Interviewer: The target is an Hpt domain-containing protein from Clostridium.

Target sequence: MTNTIKYNLLNWGCDVETALNRFLNDETLYLECLKMLIDDETFEKLGESIRNNDISLAFDCSHTLKGVISNLEITPMLKIVIEILEPLRRGESQGLSNKYDLLIDSRDILKRIVYSK

Starting minibinder: DDDEEELLERIRDLGYFLVDLFFSSDDFYSPEVREKFRRAAERLAKRFGLDYELVLEIFEEALEEVKEAQ

Predicted starting complex, target first:
């Protein structure tokens, strides 16, 4: 993982040092896991479940994403996914489409950081 | 020794996380994902002076435990 990627993650608000400690300082593995998160079909499944008002599936998708994002310490994404997850935990589905768009914007930010020179 | 046991437990925890990370993905059992696990085990073994087969076994045990819990 380049110093540029590490700096940009830190500047975006990610706790990279905690994540790397969890990964036993294997920066190659951490970067591979970031790329797998970016490509995770669960983002699209969450979007579809929100559009379909499928509260159970939306909760499962958001809970799955929260676990992965938390362990990778992508703090700005974690905040957004929690804002989606907590209403769903209460059986509420109103207004989540806007928050989902913010989540996808954050994935695009992560993608630009991870694939930068 | 106690430092090695602590390291092996941290590797085991990482193994569980990696399995959880990929379990919701259709690609978890793909040759490409399994190759990433093998290469991570190889890097960790080299960095910490551990036997490669030991680290790989720890990762495979985490996988088997999650599969059995399903």
């Amino acid at each position: 993982m380049t110093n540029t990627i590490k700096y940009n993650l830190l500047n975006w608000g990610c706790d990279v040092e905690t994540a790397l400690n969890r990964f036993l300082n294997d920066e190659t593995l951490y970067l591979e896991c970031l790329k797998m998160l970016i490509d995770d079909e669960t983002f699209e499944k969450l979007g579809e479940s929100i559009r379909n008002n499928d509260i159970s599936l939306a909760f499962d998708c958001s809970h799955t994403l929260k676990g992965v994002i938390s362990n990778l310490e992508i703090t700005p994404m974690l905040k957004i996914v929690i804002e989606i997850l907590e209403p769903l935990r209460r059986g509420e589905s109103q207004g989540l489409s806007n928050k989902y768009d913010l989540l996808i914007d954050s994935r695009d930010i992560l993608k630009r950081i991870v694939y930068s020179k | 020794d106690d430092d090695e046991e602590e390291l092996l437990e941290r590797i085991r925890d990482l193994g569980y996380f990696l399995v959880d990370l990929f379990f919701s993905s259709d690609d978890f059992y793909s040759p490409e994902v399994r190759e990433k696990f093998r290469r991570a085990a190889e890097r960790l073994a080299k960095r910490f002076g551990l036997d490669y087969e030991l680290v790989l076994e720890i990762f495979e045990e985490a996988l088997e435990e999650v599969k059995e819990a399903q």

Designer: Every structure and outcome here reflects how a prediction model sees the interface, and none is a laboratory measurement.

Interviewer: What does the first step, Leu21Ile/Lys67Ala in the binder, do?

Designer: It ranks higher and becomes the reference, the design that further changes build on and are compared with. Ile21 keeps leucine's contacts with target Cys33 and Val68 and adds Leu72, while position 67 has no lasting contact in either form. Isoleucine may fit this hydrophobic patch better, but the two changes cannot be separated.

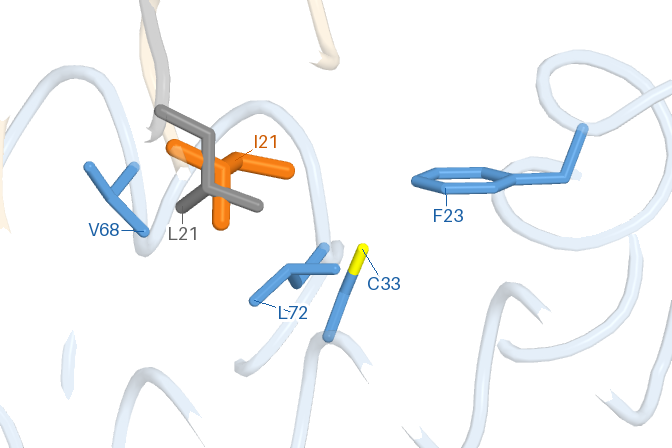
Leu21Ile near target Cys33, Val68 and Leu72, with the old side chain gray, the new one orange and target residues blue. Only one of the repeated predictions is pictured each time, with dashes for its possible hydrogen bonds; only those that persist from model to model count as bonds in the text.

Interviewer: And Lys36Ile, in helix 2?

Designer: Predicted binding improves, so Ile36 joins the reference. Both side chains rest against target Glu32, and lysine makes no salt bridge there despite its opposite charge. The contacts do not explain the gain.

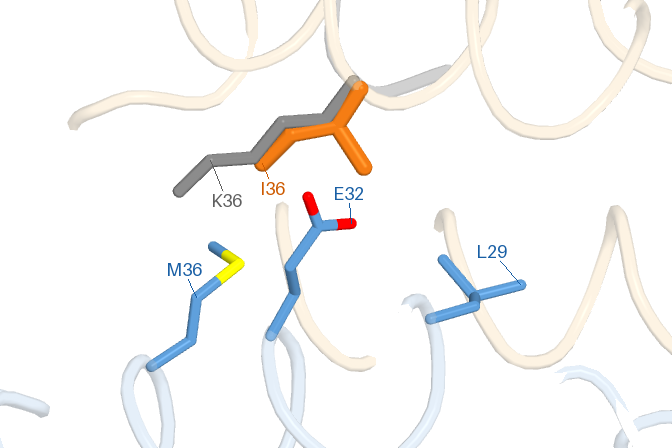
Lys36Ile beside target Leu29, Glu32 and Met36.

Interviewer: What about Val33Asn/Arg47Lys?

Designer: The ranking stays about level, and neither is kept. Position 33 only grazes target Met36 either way. Lys47 preserves arginine's hydrogen bonds to the backbone of target Leu24 and Asn25, plausibly because it too is a long, flexible donor.

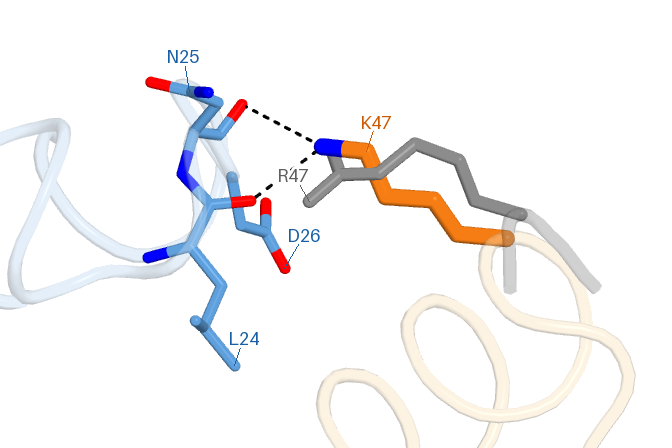
Arg47Lys with target Leu24, Asn25 and Asp26.

Interviewer: How does Ser24Ala/Leu44Phe fare?

Designer: Predicted binding is essentially unchanged, so the reference stands. Without serine's hydroxyl, Ala24 loses a hydrogen bond to target Asp40, though the backbone bond to Thr42 survives. The larger Phe44 reaches beyond target Leu24 to Asp26 and Leu29. These effects may cancel, or both may be small.

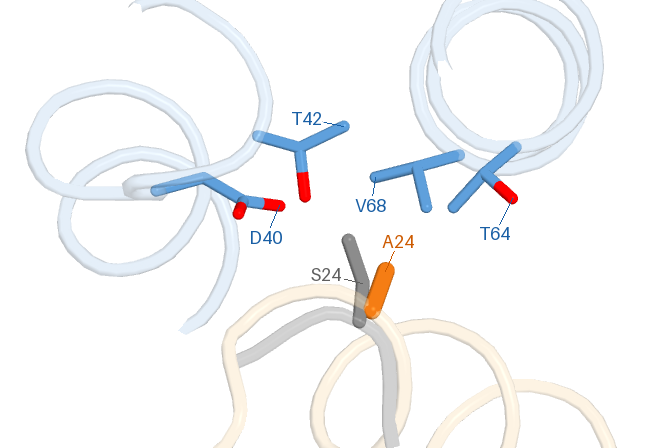
Ser24Ala among target Asp40, Thr42, Thr64 and Val68.

Interviewer: And Ser24Asn/Arg47Tyr?

Designer: That ranks lower and is dropped. Asn24 loses the hydrogen bonds to target Asp40 and Thr42, and Tyr47 loses those to the backbone of target Leu24 and Asn25. Releasing two polar attachments together probably hurts, though each one's share is unknown.

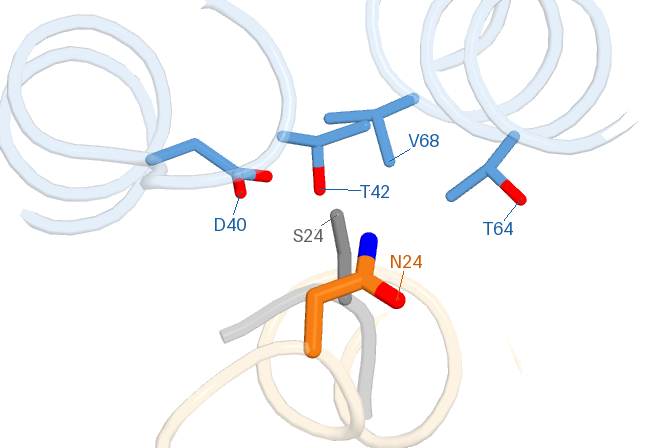
Ser24Asn among target Asp40, Thr42, Thr64 and Val68.

Interviewer: What happens with Phe17Ile/Leu18Val, in helix 1?

Designer: By the model, this design is more likely to bind, and both changes enter the reference. Ile17 stays against target Phe23 and Asn71, trading Leu72 for Arg22. Val18 keeps target Leu29 and adds Cys33. Elsewhere, binder Ile11 and Phe48 pick up target Leu24, and binder Asp27 meets target Met36. The smaller side chains may together let the helix settle more snugly.

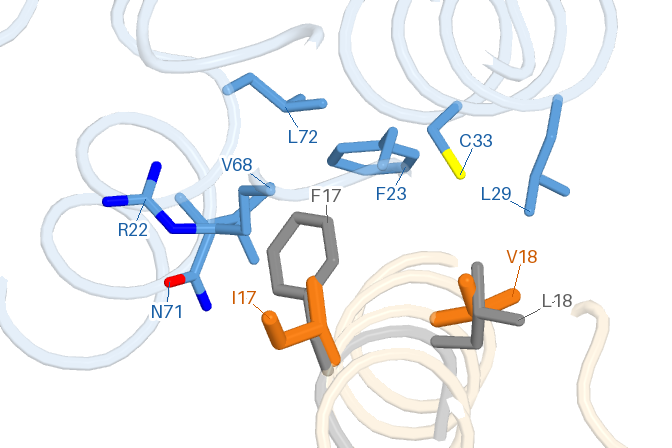
Phe17Ile/Leu18Val facing target Arg22, Phe23, Leu29, Cys33, Asn71 and Leu72.

Interviewer: What comes of Glu4Leu/Phe22Ile?

Designer: It ranks about the same and is set aside. Position 4 does not engage the target, and Ile22 takes over phenylalanine's hydrophobic contact with target Met36. That methionine gains binder Ile21 as a neighbor and loses Asp27, perhaps an even exchange.

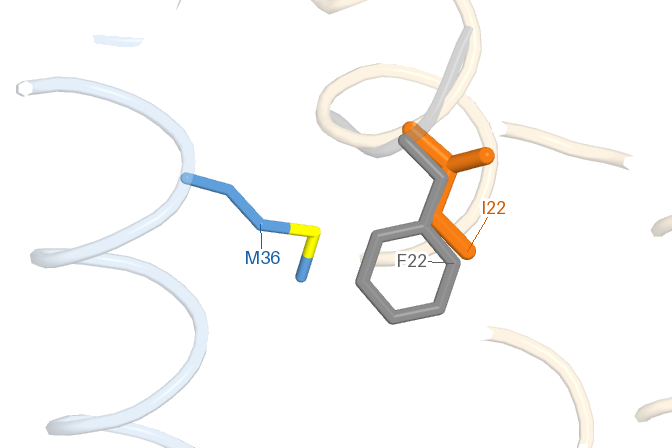
Phe22Ile beside target Met36.

Interviewer: And Ser25Ala/Leu63Ile?

Designer: Predicted binding holds steady, leaving the reference as it is. Ala25 leans on target Asp40, which serine only brushes, while binder Asp26 loses its salt bridge to target Lys45. Position 63, in helix 3, stays out of the interface.

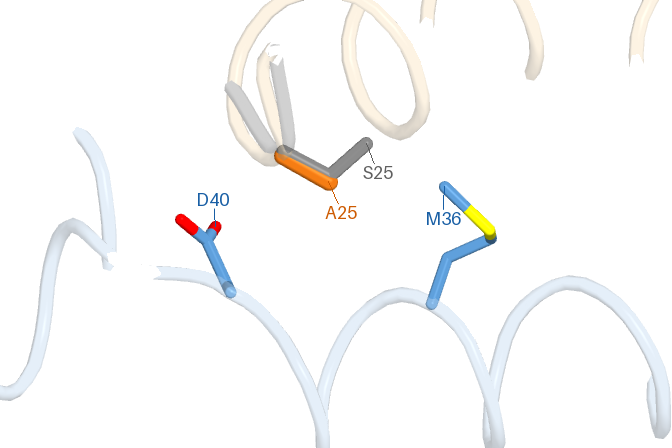
Ser25Ala near target Met36 and Asp40.

Interviewer: How about Phe22Ile/Arg47Gln?

Designer: It roughly ties with the reference and is not retained. Ile22 again covers target Met36. The shorter Gln47 bonds to the backbone of target Leu24 but not Asn25, suggesting that the latter bond is dispensable.

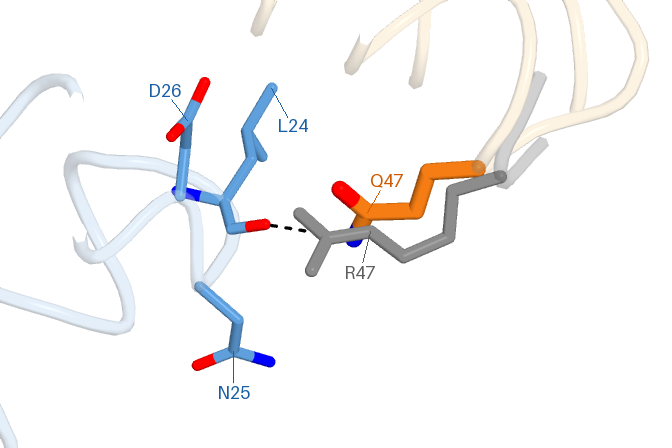
Arg47Gln with target Leu24, Asn25 and Asp26.

Interviewer: What does Ile21Val/Asp26Ile give?

Designer: No real shift in rank, so neither carries forward. Val21 holds target Cys33 and Val68 and exchanges Leu72 for Met36. In the binder's loop, Ile26 gives up the salt bridge to target Lys45 but also removes a negative charge near target Glu41, which may compensate.

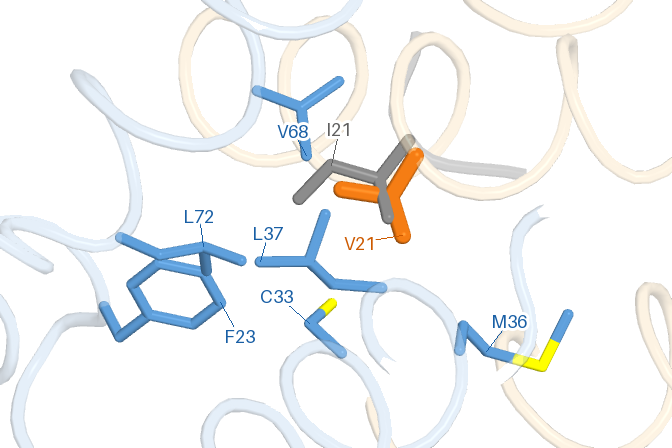
Ile21Val among target Cys33, Met36, Val68 and Leu72.

Interviewer: And Phe22Ile alone?

Designer: Predicted binding is unchanged, and Phe22 stays. Either side chain touches target Met36, so this step suggests that the contact does not require an aromatic ring.

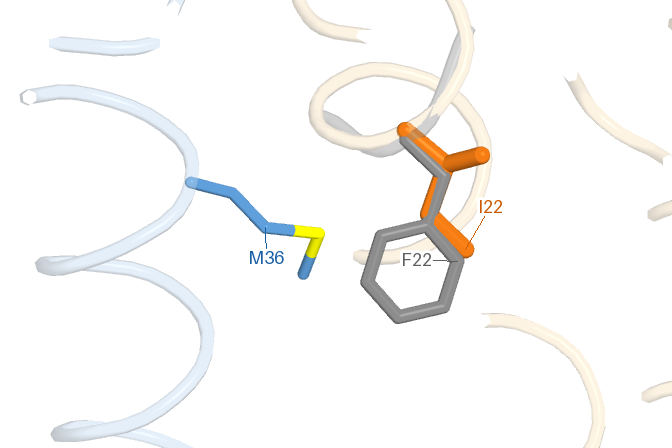
Phe22Ile next to target Met36.

Interviewer: Where does Phe28Leu/Arg47Lys land?

Designer: About level with the reference, which remains in place. Loop position 28 makes no sustained target contact before or after, and Lys47 again supplies the hydrogen bonds to the backbone of target Leu24 and Asn25.

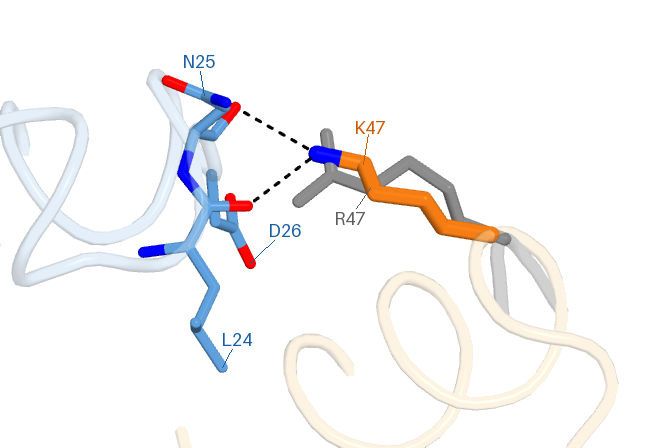
Arg47Lys beside target Leu24, Asn25 and Asp26.

Interviewer: What about Leu14Phe/Ser25Ile?

Designer: Predicted binding is greatly reduced, and the pair is discarded. Phe14 meets target Phe23, Leu24 and Leu29, just as leucine does, while Ile25 presses against target Met36, Asp40 and Val68. Between them the contacts rearrange: binder Ile17, Val18 and Ile21 lose target Phe23, Cys33 and Val68, respectively, although Ile21 finds other partners. Added bulk may displace helix 1, and either change could be responsible.

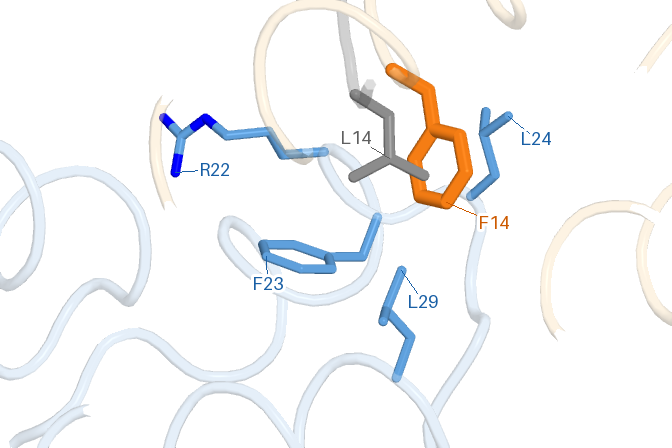
Leu14Phe among target Arg22, Phe23, Leu24 and Leu29.

Interviewer: And Ile17Val/Arg47Ala?

Designer: The model finds it about as likely to bind, so the reference holds. Val17 keeps target Phe23 and Asn71 but loses Arg22. Ala47 lets go of the target entirely, which suggests that arginine's bonds are not essential and casts more suspicion on Ser24Asn in the earlier step with Arg47Tyr.

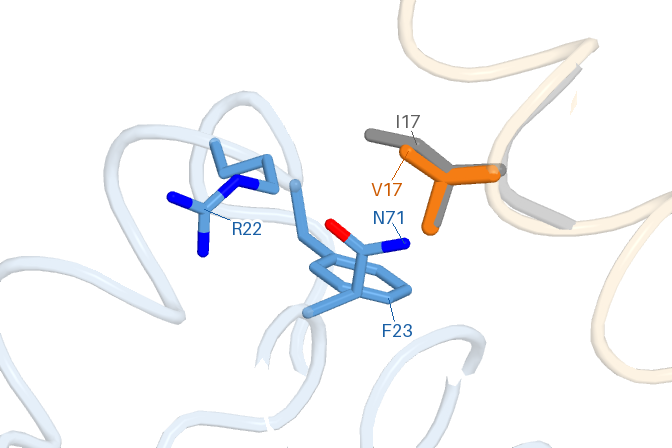
Ile17Val near target Arg22, Phe23 and Asn71.

Interviewer: How does Ile36Trp/Arg47Ala do?

Designer: It ranks lower and is not adopted. Trp36 lies against target Glu32, whereas isoleucine by now only skims Leu29 and Glu32. Ala47 again loses its hydrogen bonds. Since that loss is tolerated in the previous step, the bulky tryptophan is the likelier cause, though it is not isolated.

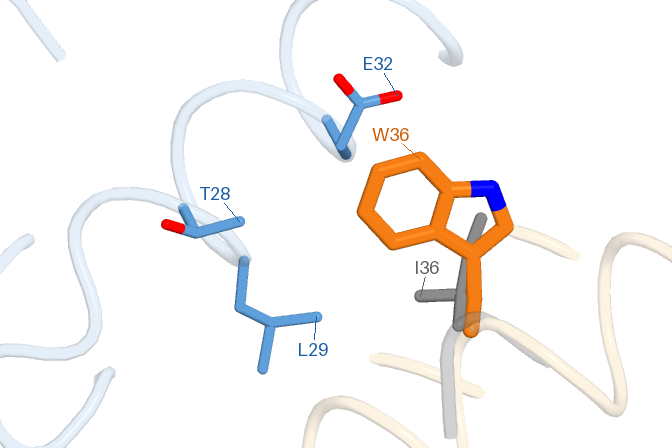
Ile36Trp beside target Thr28, Leu29 and Glu32.

Interviewer: What follows from Ser25Tyr/Asp26Lys?

Designer: The ranking hardly moves, and neither is kept. Tyr25 reaches target Met36 and Asp39, so size alone is evidently no obstacle at this position. Lys26 loses both the attraction to target Lys45 and the repulsion from Glu41, possibly another balanced trade.

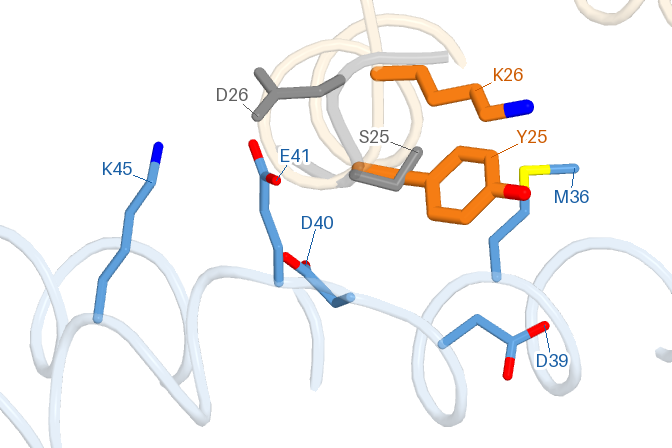
Ser25Tyr/Asp26Lys with target Met36, Asp39, Asp40, Glu41 and Lys45.

Interviewer: And Asp3Glu/Asp27Gly?

Designer: Predicted binding is much the same, so these are left out too. Position 3 makes no stable contact. Gly27 loses aspartate's contact with target Met36, and binder Asp26 loses its bridge to target Lys45, implying that these loop contacts contribute little.

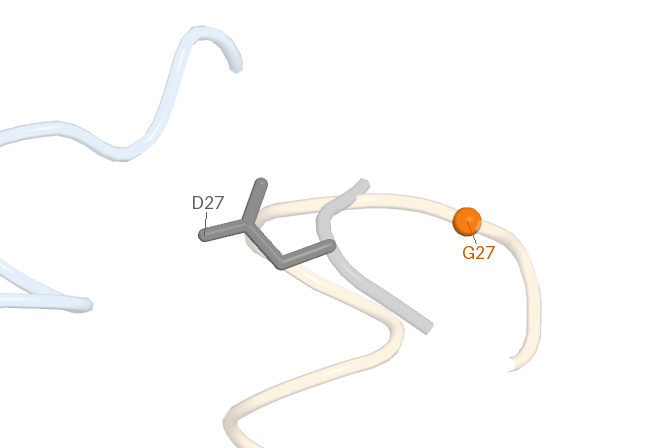
Asp27Gly, with the old binder laid onto the new pose and no target residue close enough to draw.

Interviewer: Which design comes out best overall?

Designer: The one carrying Phe17Ile/Leu18Val/Leu21Ile/Lys36Ile/Lys67Ala. It ranks far higher than the start, and its interface is predicted with confidence.

Final minibinder: DDDEEELLERIRDLGYIVVDIFFSSDDFYSPEVREIFRRAAERLAKRFGLDYELVLEIFEEALEEVAEAQ

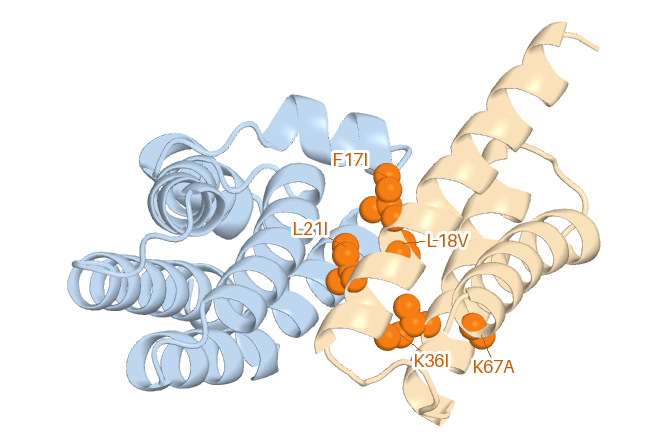
The whole final complex, with the target pale blue, the binder pale orange and side chains that differ from the start as orange spheres.

Interviewer: So what does this target want from a binder?

Designer: The predictions favor moderately sized aliphatic side chains along helix 1. Binder Leu14, Ile17, Val18 and Ile21 cover target Phe23, Leu29, Cys33, Val68 and Leu72, with valine tolerated at 17 and 21. Phenylalanine or isoleucine at 22 serves for target Met36, and isoleucine is preferred to lysine at 36. Binder Ile11, Leu44 and Phe48 give target Leu24 hydrophobic neighbors.

Around that core, binder Arg10 hydrogen-bonds to target Asn21 and binder Arg43 forms a salt bridge with target Asp26, though no step tests either. A small residue at binder position 24, keeping the backbone bond to target Thr42, appears favorable. Position 47 and the binder's loop accept several alternatives.

The predictions argue against Ser24Asn/Arg47Tyr, Ile36Trp/Arg47Ala and especially Leu14Phe/Ser25Ile. Each is a paired result, but together they suggest caution about adding bulk where the helices already meet the target.